# Mutating a minibinder against the cyclin-dependent kinases regulatory subunit

Target sequence: MSHKQIYYSDKYDDEEFEYRHVMLPKDIAKLVPKTHLMFESEWRNLGVQQSQGWVHYMIHEPEPHILLFRRPLPKKPKK

Starting binder, 77 residues: SAELREFKRRLEAWVEFMEKKARENPGANPKRVLLITRNAPKFLIQIAARTLPRRSIRRLRRASRRLIRRLARFLAQ

Folding the sequences together gives this model.
Amino acid sequence: MSHKQIYYSDKYDDEEFEYRHVMLPKDIAKLVPKTHLMFESEWRNLGVQQSQGWVHYMIHEPEPHILLFRRPLPKKPKK
Amino acid sequence: SAELREFKRRLEAWVEFMEKKARENPGANPKRVLLITRNAPKFLIQIAARTLPRRSIRRLRRASRRLIRRLARFLAQ
């Protein structure tokens, strides 16, 4: 049952943000900070592969290796 | 099974965590809190489906719905 994969959730959204969750495998989970949010370079160094703009916005304290991401939705298109 | 009990505990922890965050942030948007709470356990259940039989997944889904209803009542106060 030991997984070496990073799992990515489907995206969901509200009126302002798009959201996604990412679960890191146990080997990497010990490297996740428990007390501060990670910058983009930090979570990319852990192996997370996703497009630009995603922000680690909340620490899920019971399981910090499940990362909570969001990014702003684009402003309404003019054209 | 022990694995089913562990996933139920993880679901409960998610909902309890979201209740805590809402309590700490009285201006929090209740719709956003519910959105996150519906979708985070959904992800956990998808992970559980890789190893647990369908009847266990049905039990987890029922538990998740009950916990989300509890959160919704908490937020409506």

The site is a β-sheet face and its flanking loops. On binder helix 1, W14 lies against target H21, H60, I66 and L68, while F17 meets the target's M58–P62 loop. On helix 2, R32 pairs with target D14 and E16, and F43 rests on target Y7–S9 and H21–M23.

All structures and binding changes here are computed, not measured. Each variant is compared with the parent sequence, the best design up to that point.

## F17L/A40N

Q: What does F17L/A40N do?

A: It is expected to hurt binding badly. Binder F17 loses its ring against the target loop, and A40, which grazes target H21, becomes larger and polar. No reliable binding geometry emerges to separate their effects.

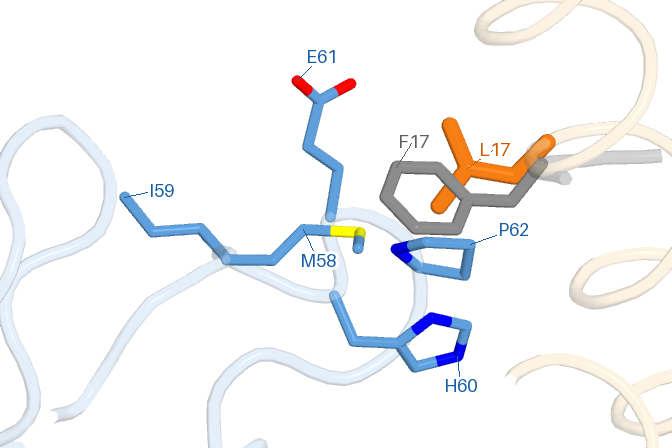
F17L overlaid on the parent's pose near target M58–P62, with the old side chain gray, the new orange and target residues blue. The close-ups each come from a single predicted structure, whose polar contacts are dashed; the text follows the consensus of the predictions, so the two can differ.

## W14L/K20H

Q: How does W14L/K20H fare?

A: Little change is expected. Binder L14 keeps only target H60 from tryptophan's contacts, and H20 drops the salt bridge to target E61. Neither the large ring nor that bridge seems essential, but the parent stays.

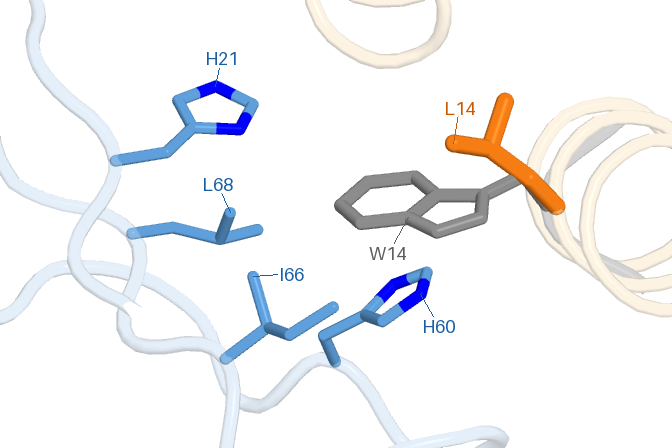
W14L beside target H21, H60, I66 and L68.

## W14Y/F17N

Q: What follows from W14Y/F17N?

A: This pair is expected to hurt greatly. Binder Y14 loses target I66 and L68, while N17 hydrogen-bonds to target H60 but leaves M58 and E61. Binder R50 also loses its hydrogen bond to target Y7. The new polar contact apparently cannot replace the lost packing.

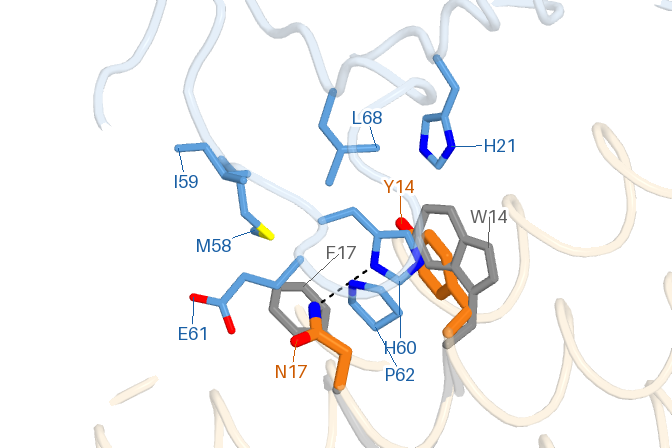
W14Y/F17N with target H21, M58–P62 and L68.

## F17K/N39I

Q: What about F17K/N39I?

A: Predicted binding is hurt severely, and the binder cannot be placed reliably. A charged lysine may suit target M58 and P62 poorly, though replacing binder N39 against target Y12 could also matter.

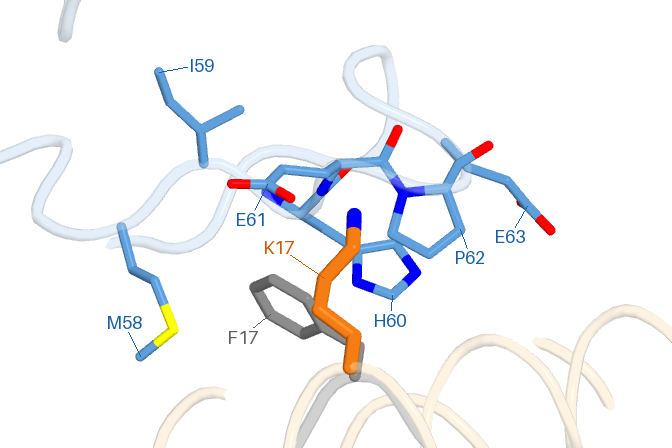
F17K superimposed on the parent's pose beside target M58–E63.

## E3L/F17Y/F43W

Q: How does E3L/F17Y/F43W compare?

A: It is expected to hurt considerably. Binder Y17 loses target M58, W43 retains only target Y7 and M23, and position 3 stays out of contact. Binder K20's salt bridge and R50's hydrogen bond also disappear, suggesting that the larger aromatics disturb the fit.

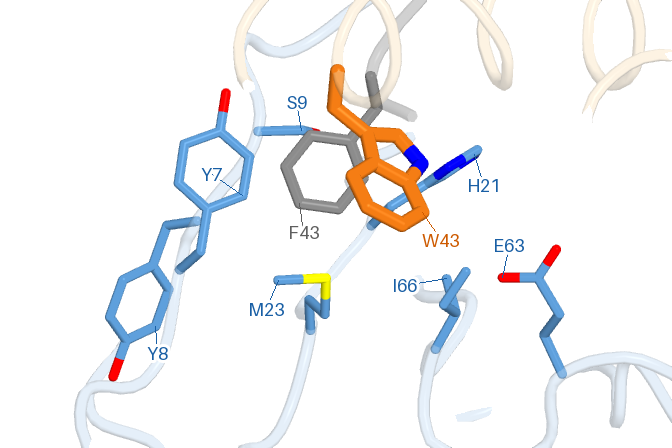
F43W among target Y7–S9, H21 and M23.

## K20Y/L35Y/F43G

Q: What happens with K20Y/L35Y/F43G?

A: Together they are expected to hurt sharply, leaving no dependable pose. Glycine removes binder F43's broad packing, a plausible cause. However, K20's charge beside target E61 also goes, and L35 grows beside target Y12, D14 and Y19.

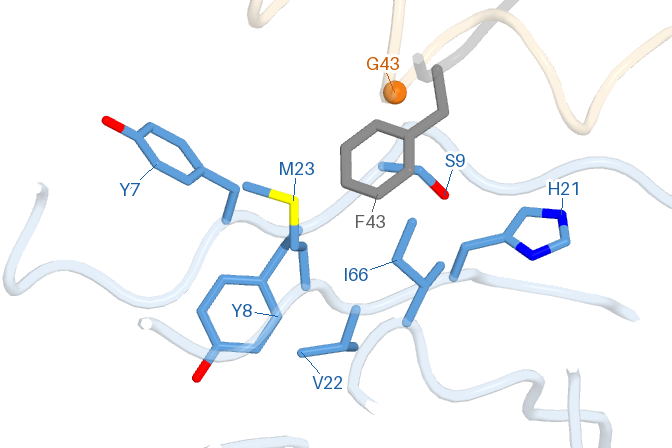
F43G overlaid on the parent's pose near target Y7–S9 and H21–M23.

## R10K/F17I/F43L

Q: Where does R10K/F17I/F43L lead?

A: Modelled binding is badly hurt, and the placement is uncertain. Binder position 10 keeps the charge that paired with target E63, while both phenylalanines become aliphatic. Hydrophobicity without a flat ring may be insufficient.

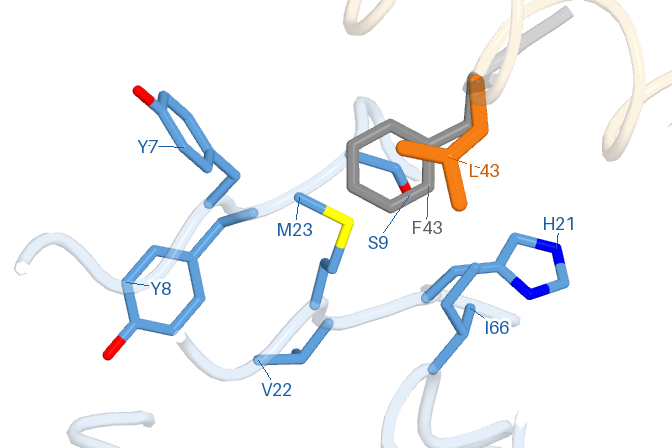
F43L set on the parent's pose by target Y7–S9 and H21–M23.

## F17Y/N39L

Q: What is the effect of F17Y/N39L?

A: The pair is expected to hurt greatly. It adds a hydroxyl to the binder ring facing the target loop and removes the amide against target Y12. Without a trustworthy pose, the cause remains open.

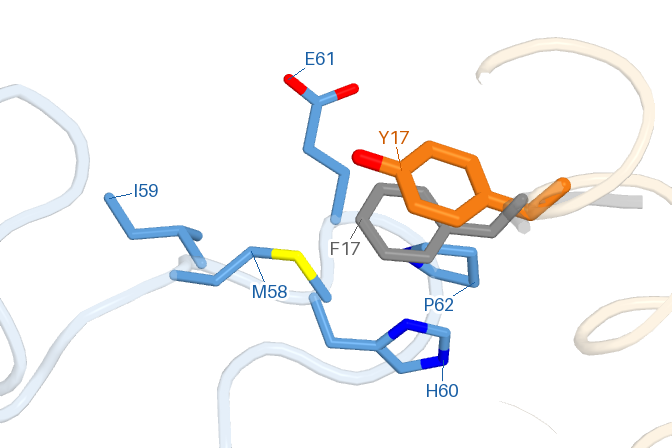
F17Y beside target M58–P62.

## R32Y/L35I/R50L

Q: How does R32Y/L35I/R50L perform?

A: It is expected to hurt. Binder Y32 touches target M58 but forfeits the salt bridges to D14 and E16 and the hydrogen bond to Y19. Binder I35 keeps leucine's partners, and L50 touches target Y7 without hydrogen bonding. These polar losses may outweigh a new bridge from binder K31 to target E15.

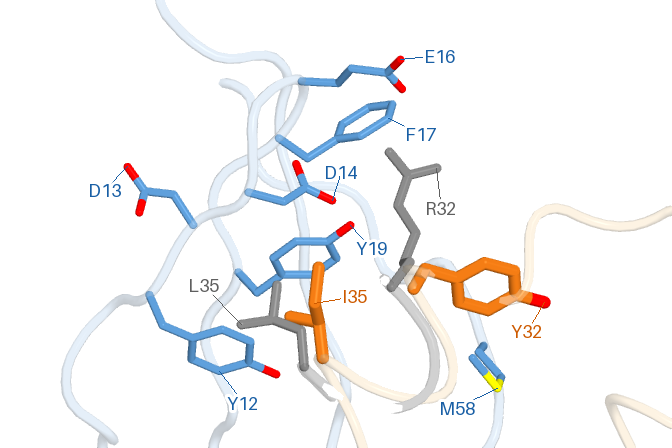
R32Y/L35I with target Y12, D14, E16, Y19 and M58.

## A40G/R50K

Q: What comes of A40G/R50K?

A: It is expected to help greatly, and becomes the parent sequence. Binder G40 still only grazes target H21, while K50 rests on target Y7 without arginine's hydrogen bond. Removing a methyl might let the helix settle better, but the contacts do not explain the gain.

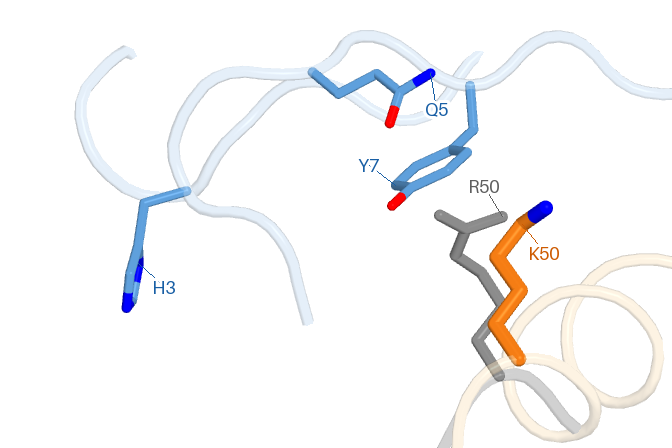
R50K near target H3, Q5 and Y7.

## A13M/W14Y/I36T

Q: What does A13M/W14Y/I36T do?

A: Predicted binding is hurt heavily. Binder M13 adds target E63 to its P62 contact, and T36 shifts from target Y57 to Y19. Binder Y14 hydrogen-bonds to target H21 but leaves I66 and L68. Leucine lost that packing with little effect, so tyrosine's polarity or the accompanying mutations may be responsible.

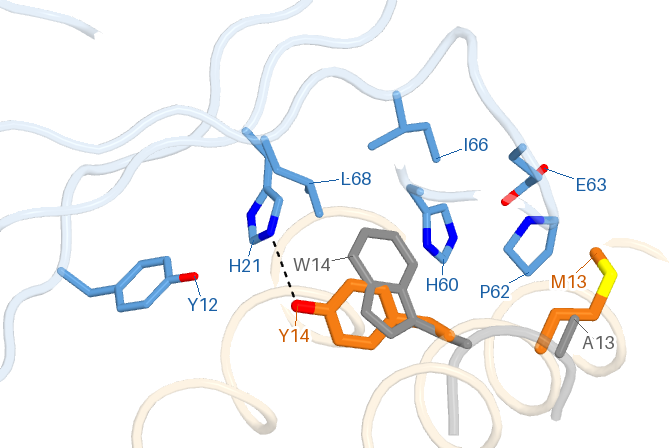
A13M/W14Y with target H21, H60, P62, E63, I66 and L68.

## E6R/K8E

Q: How does E6R/K8E fare?

A: It is expected to be roughly neutral and is not kept. Neither binder position contacts the target steadily before or after its charge reversal.

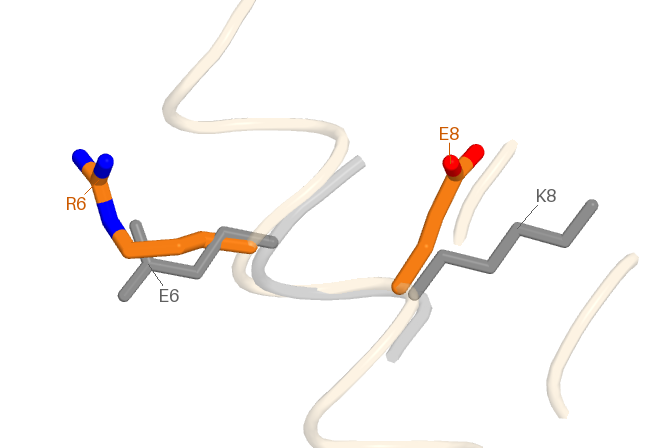
E6R/K8E, with no target residue near enough to draw.

## F17Y/G40S/I47L

Q: What about F17Y/G40S/I47L?

A: This variant is expected to hurt severely. Binder Y17 hydrogen-bonds to the backbone of target I59 but again loses M58. Binder S40 skims target H21, and L47 touches target Y7 as well as M23. Lost methionine packing or added bulk at position 40 could explain the result.

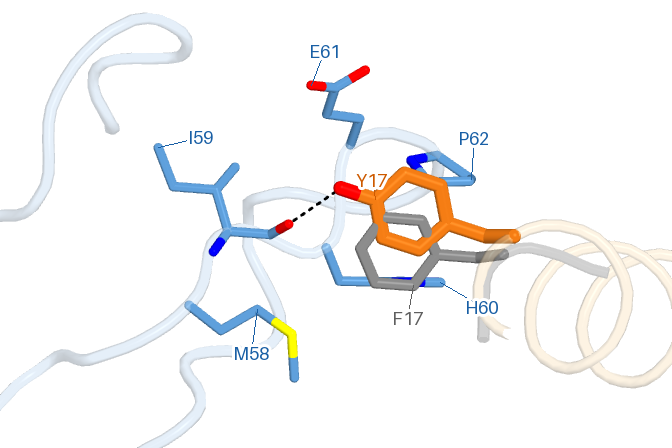
F17Y against target M58–P62.

## R10L/F17L/F43Y

Q: What results from R10L/F17L/F43Y?

A: Modelled binding is hurt badly, with no credible placement. Binder R10 loses the charge that paired with target E63, F17 loses its ring, and F43 gains a hydroxyl. Any could contribute.

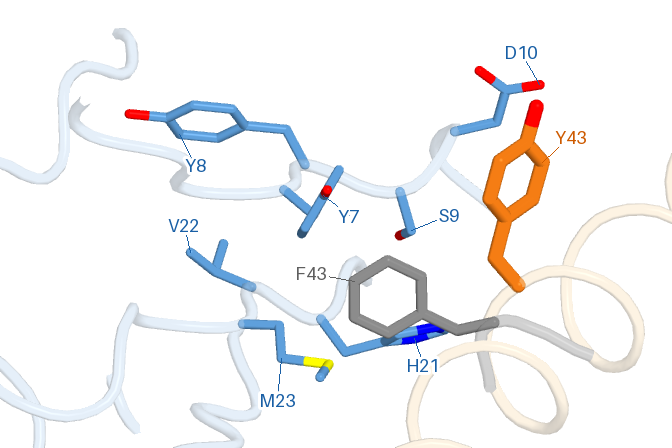
F43Y near target Y7–D10 and H21–M23.

## W14A/I36N

Q: How does W14A/I36N compare?

A: It is expected to hurt greatly. Binder A14 hardly reaches target H60, N36 leaves target Y57, and L35 loses target Y12 and Y19. New contacts from binder K42 and F43 apparently cannot offset the lost hydrophobic surface.

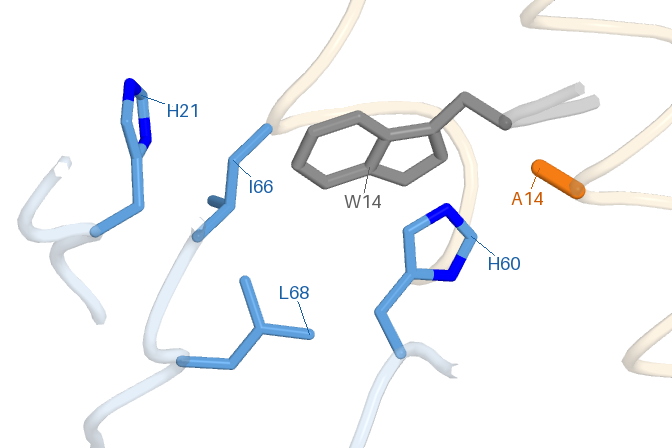
W14A beside target H21, H60, I66 and L68.

## E6R/A13Q

Q: What happens with E6R/A13Q?

A: Predicted binding hardly moves, so the parent stays. Binder Q13 rests on target P62 as alanine did, and R6 finds no steady partner. Binder I47 gains target Y7 without evident benefit.

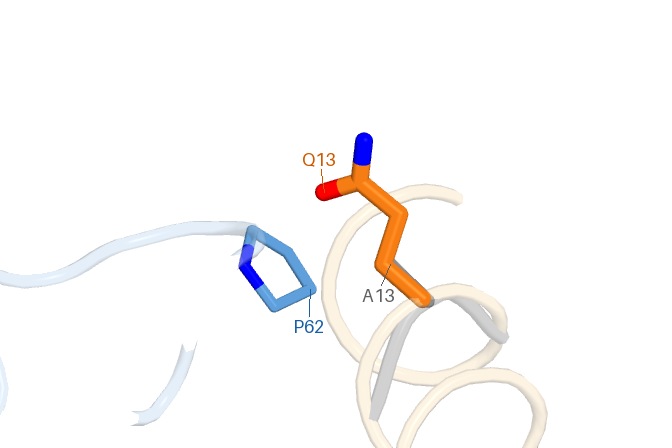
A13Q next to target P62.

## R10T/N39S

Q: What is the effect of R10T/N39S?

A: These mutations are expected to hurt sharply, and the pose becomes unreliable. Threonine cannot reproduce binder R10's salt bridge to target E63, and serine may be too short to lean on target Y12.

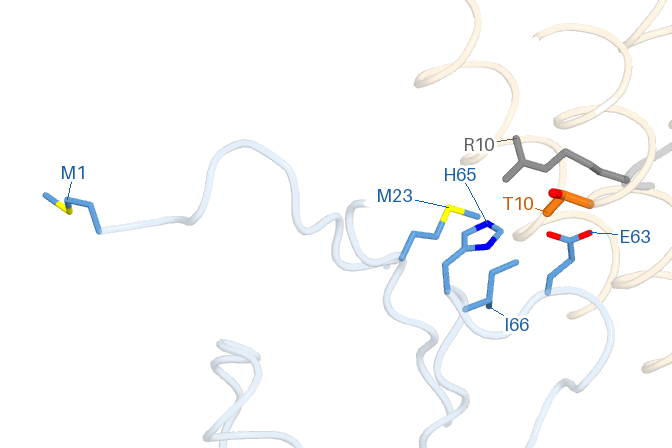
R10T with target M23, E63, H65 and I66.

## E6R/L34R/P41A

Q: How does E6R/L34R/P41A perform?

A: It is expected to help and is carried forward. None of these positions contacts the target steadily, before or after. Elsewhere, binder F17 gains target I59, I36 moves from target Y57 to Y19, W14 loses target I66, and L35 loses target Y19. Replacing proline may steady helix 2, but the contacts offer no clear explanation.

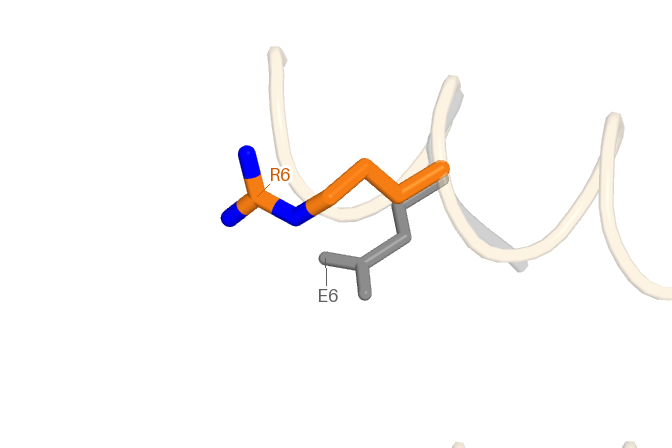
E6R, with no target residue close enough to be shown.

## The resulting design

The best design carries E6R/L34R/A40G/P41A/R50K and is predicted to bind far better than the start, with a confidently modelled interface.

Final sequence: SAELRRFKRRLEAWVEFMEKKARENPGANPKRVRLITRNGAKFLIQIAAKTLPRRSIRRLRRASRRLIRRLARFLAQ

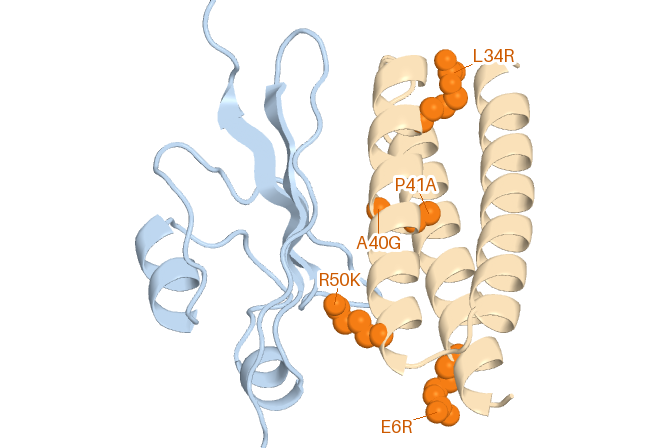
The whole complex, with the target pale blue, the binder pale orange and the mutated side chains as orange spheres.

## What this target wants

The predictions favor phenylalanine at binder position 17, against target M58–P62, and at 43, against target Y7–S9 and H21–M23. Every variant replacing either fares far worse, although each includes other mutations. Binder positions 14 and 36 appear to want sizeable hydrophobic side chains, with leucine tolerated at 14.

Around this core, the predictions favor binder R10 facing target E63, R32 facing target D14 and E16, and N39 against target Y12. Binder G40 with K50 is favored as a pair, and R6, R34 and A41 as a group. The predictions argue against trading hydrophobic packing for a lone hydrogen bond and, more tentatively, against enlarging position 40.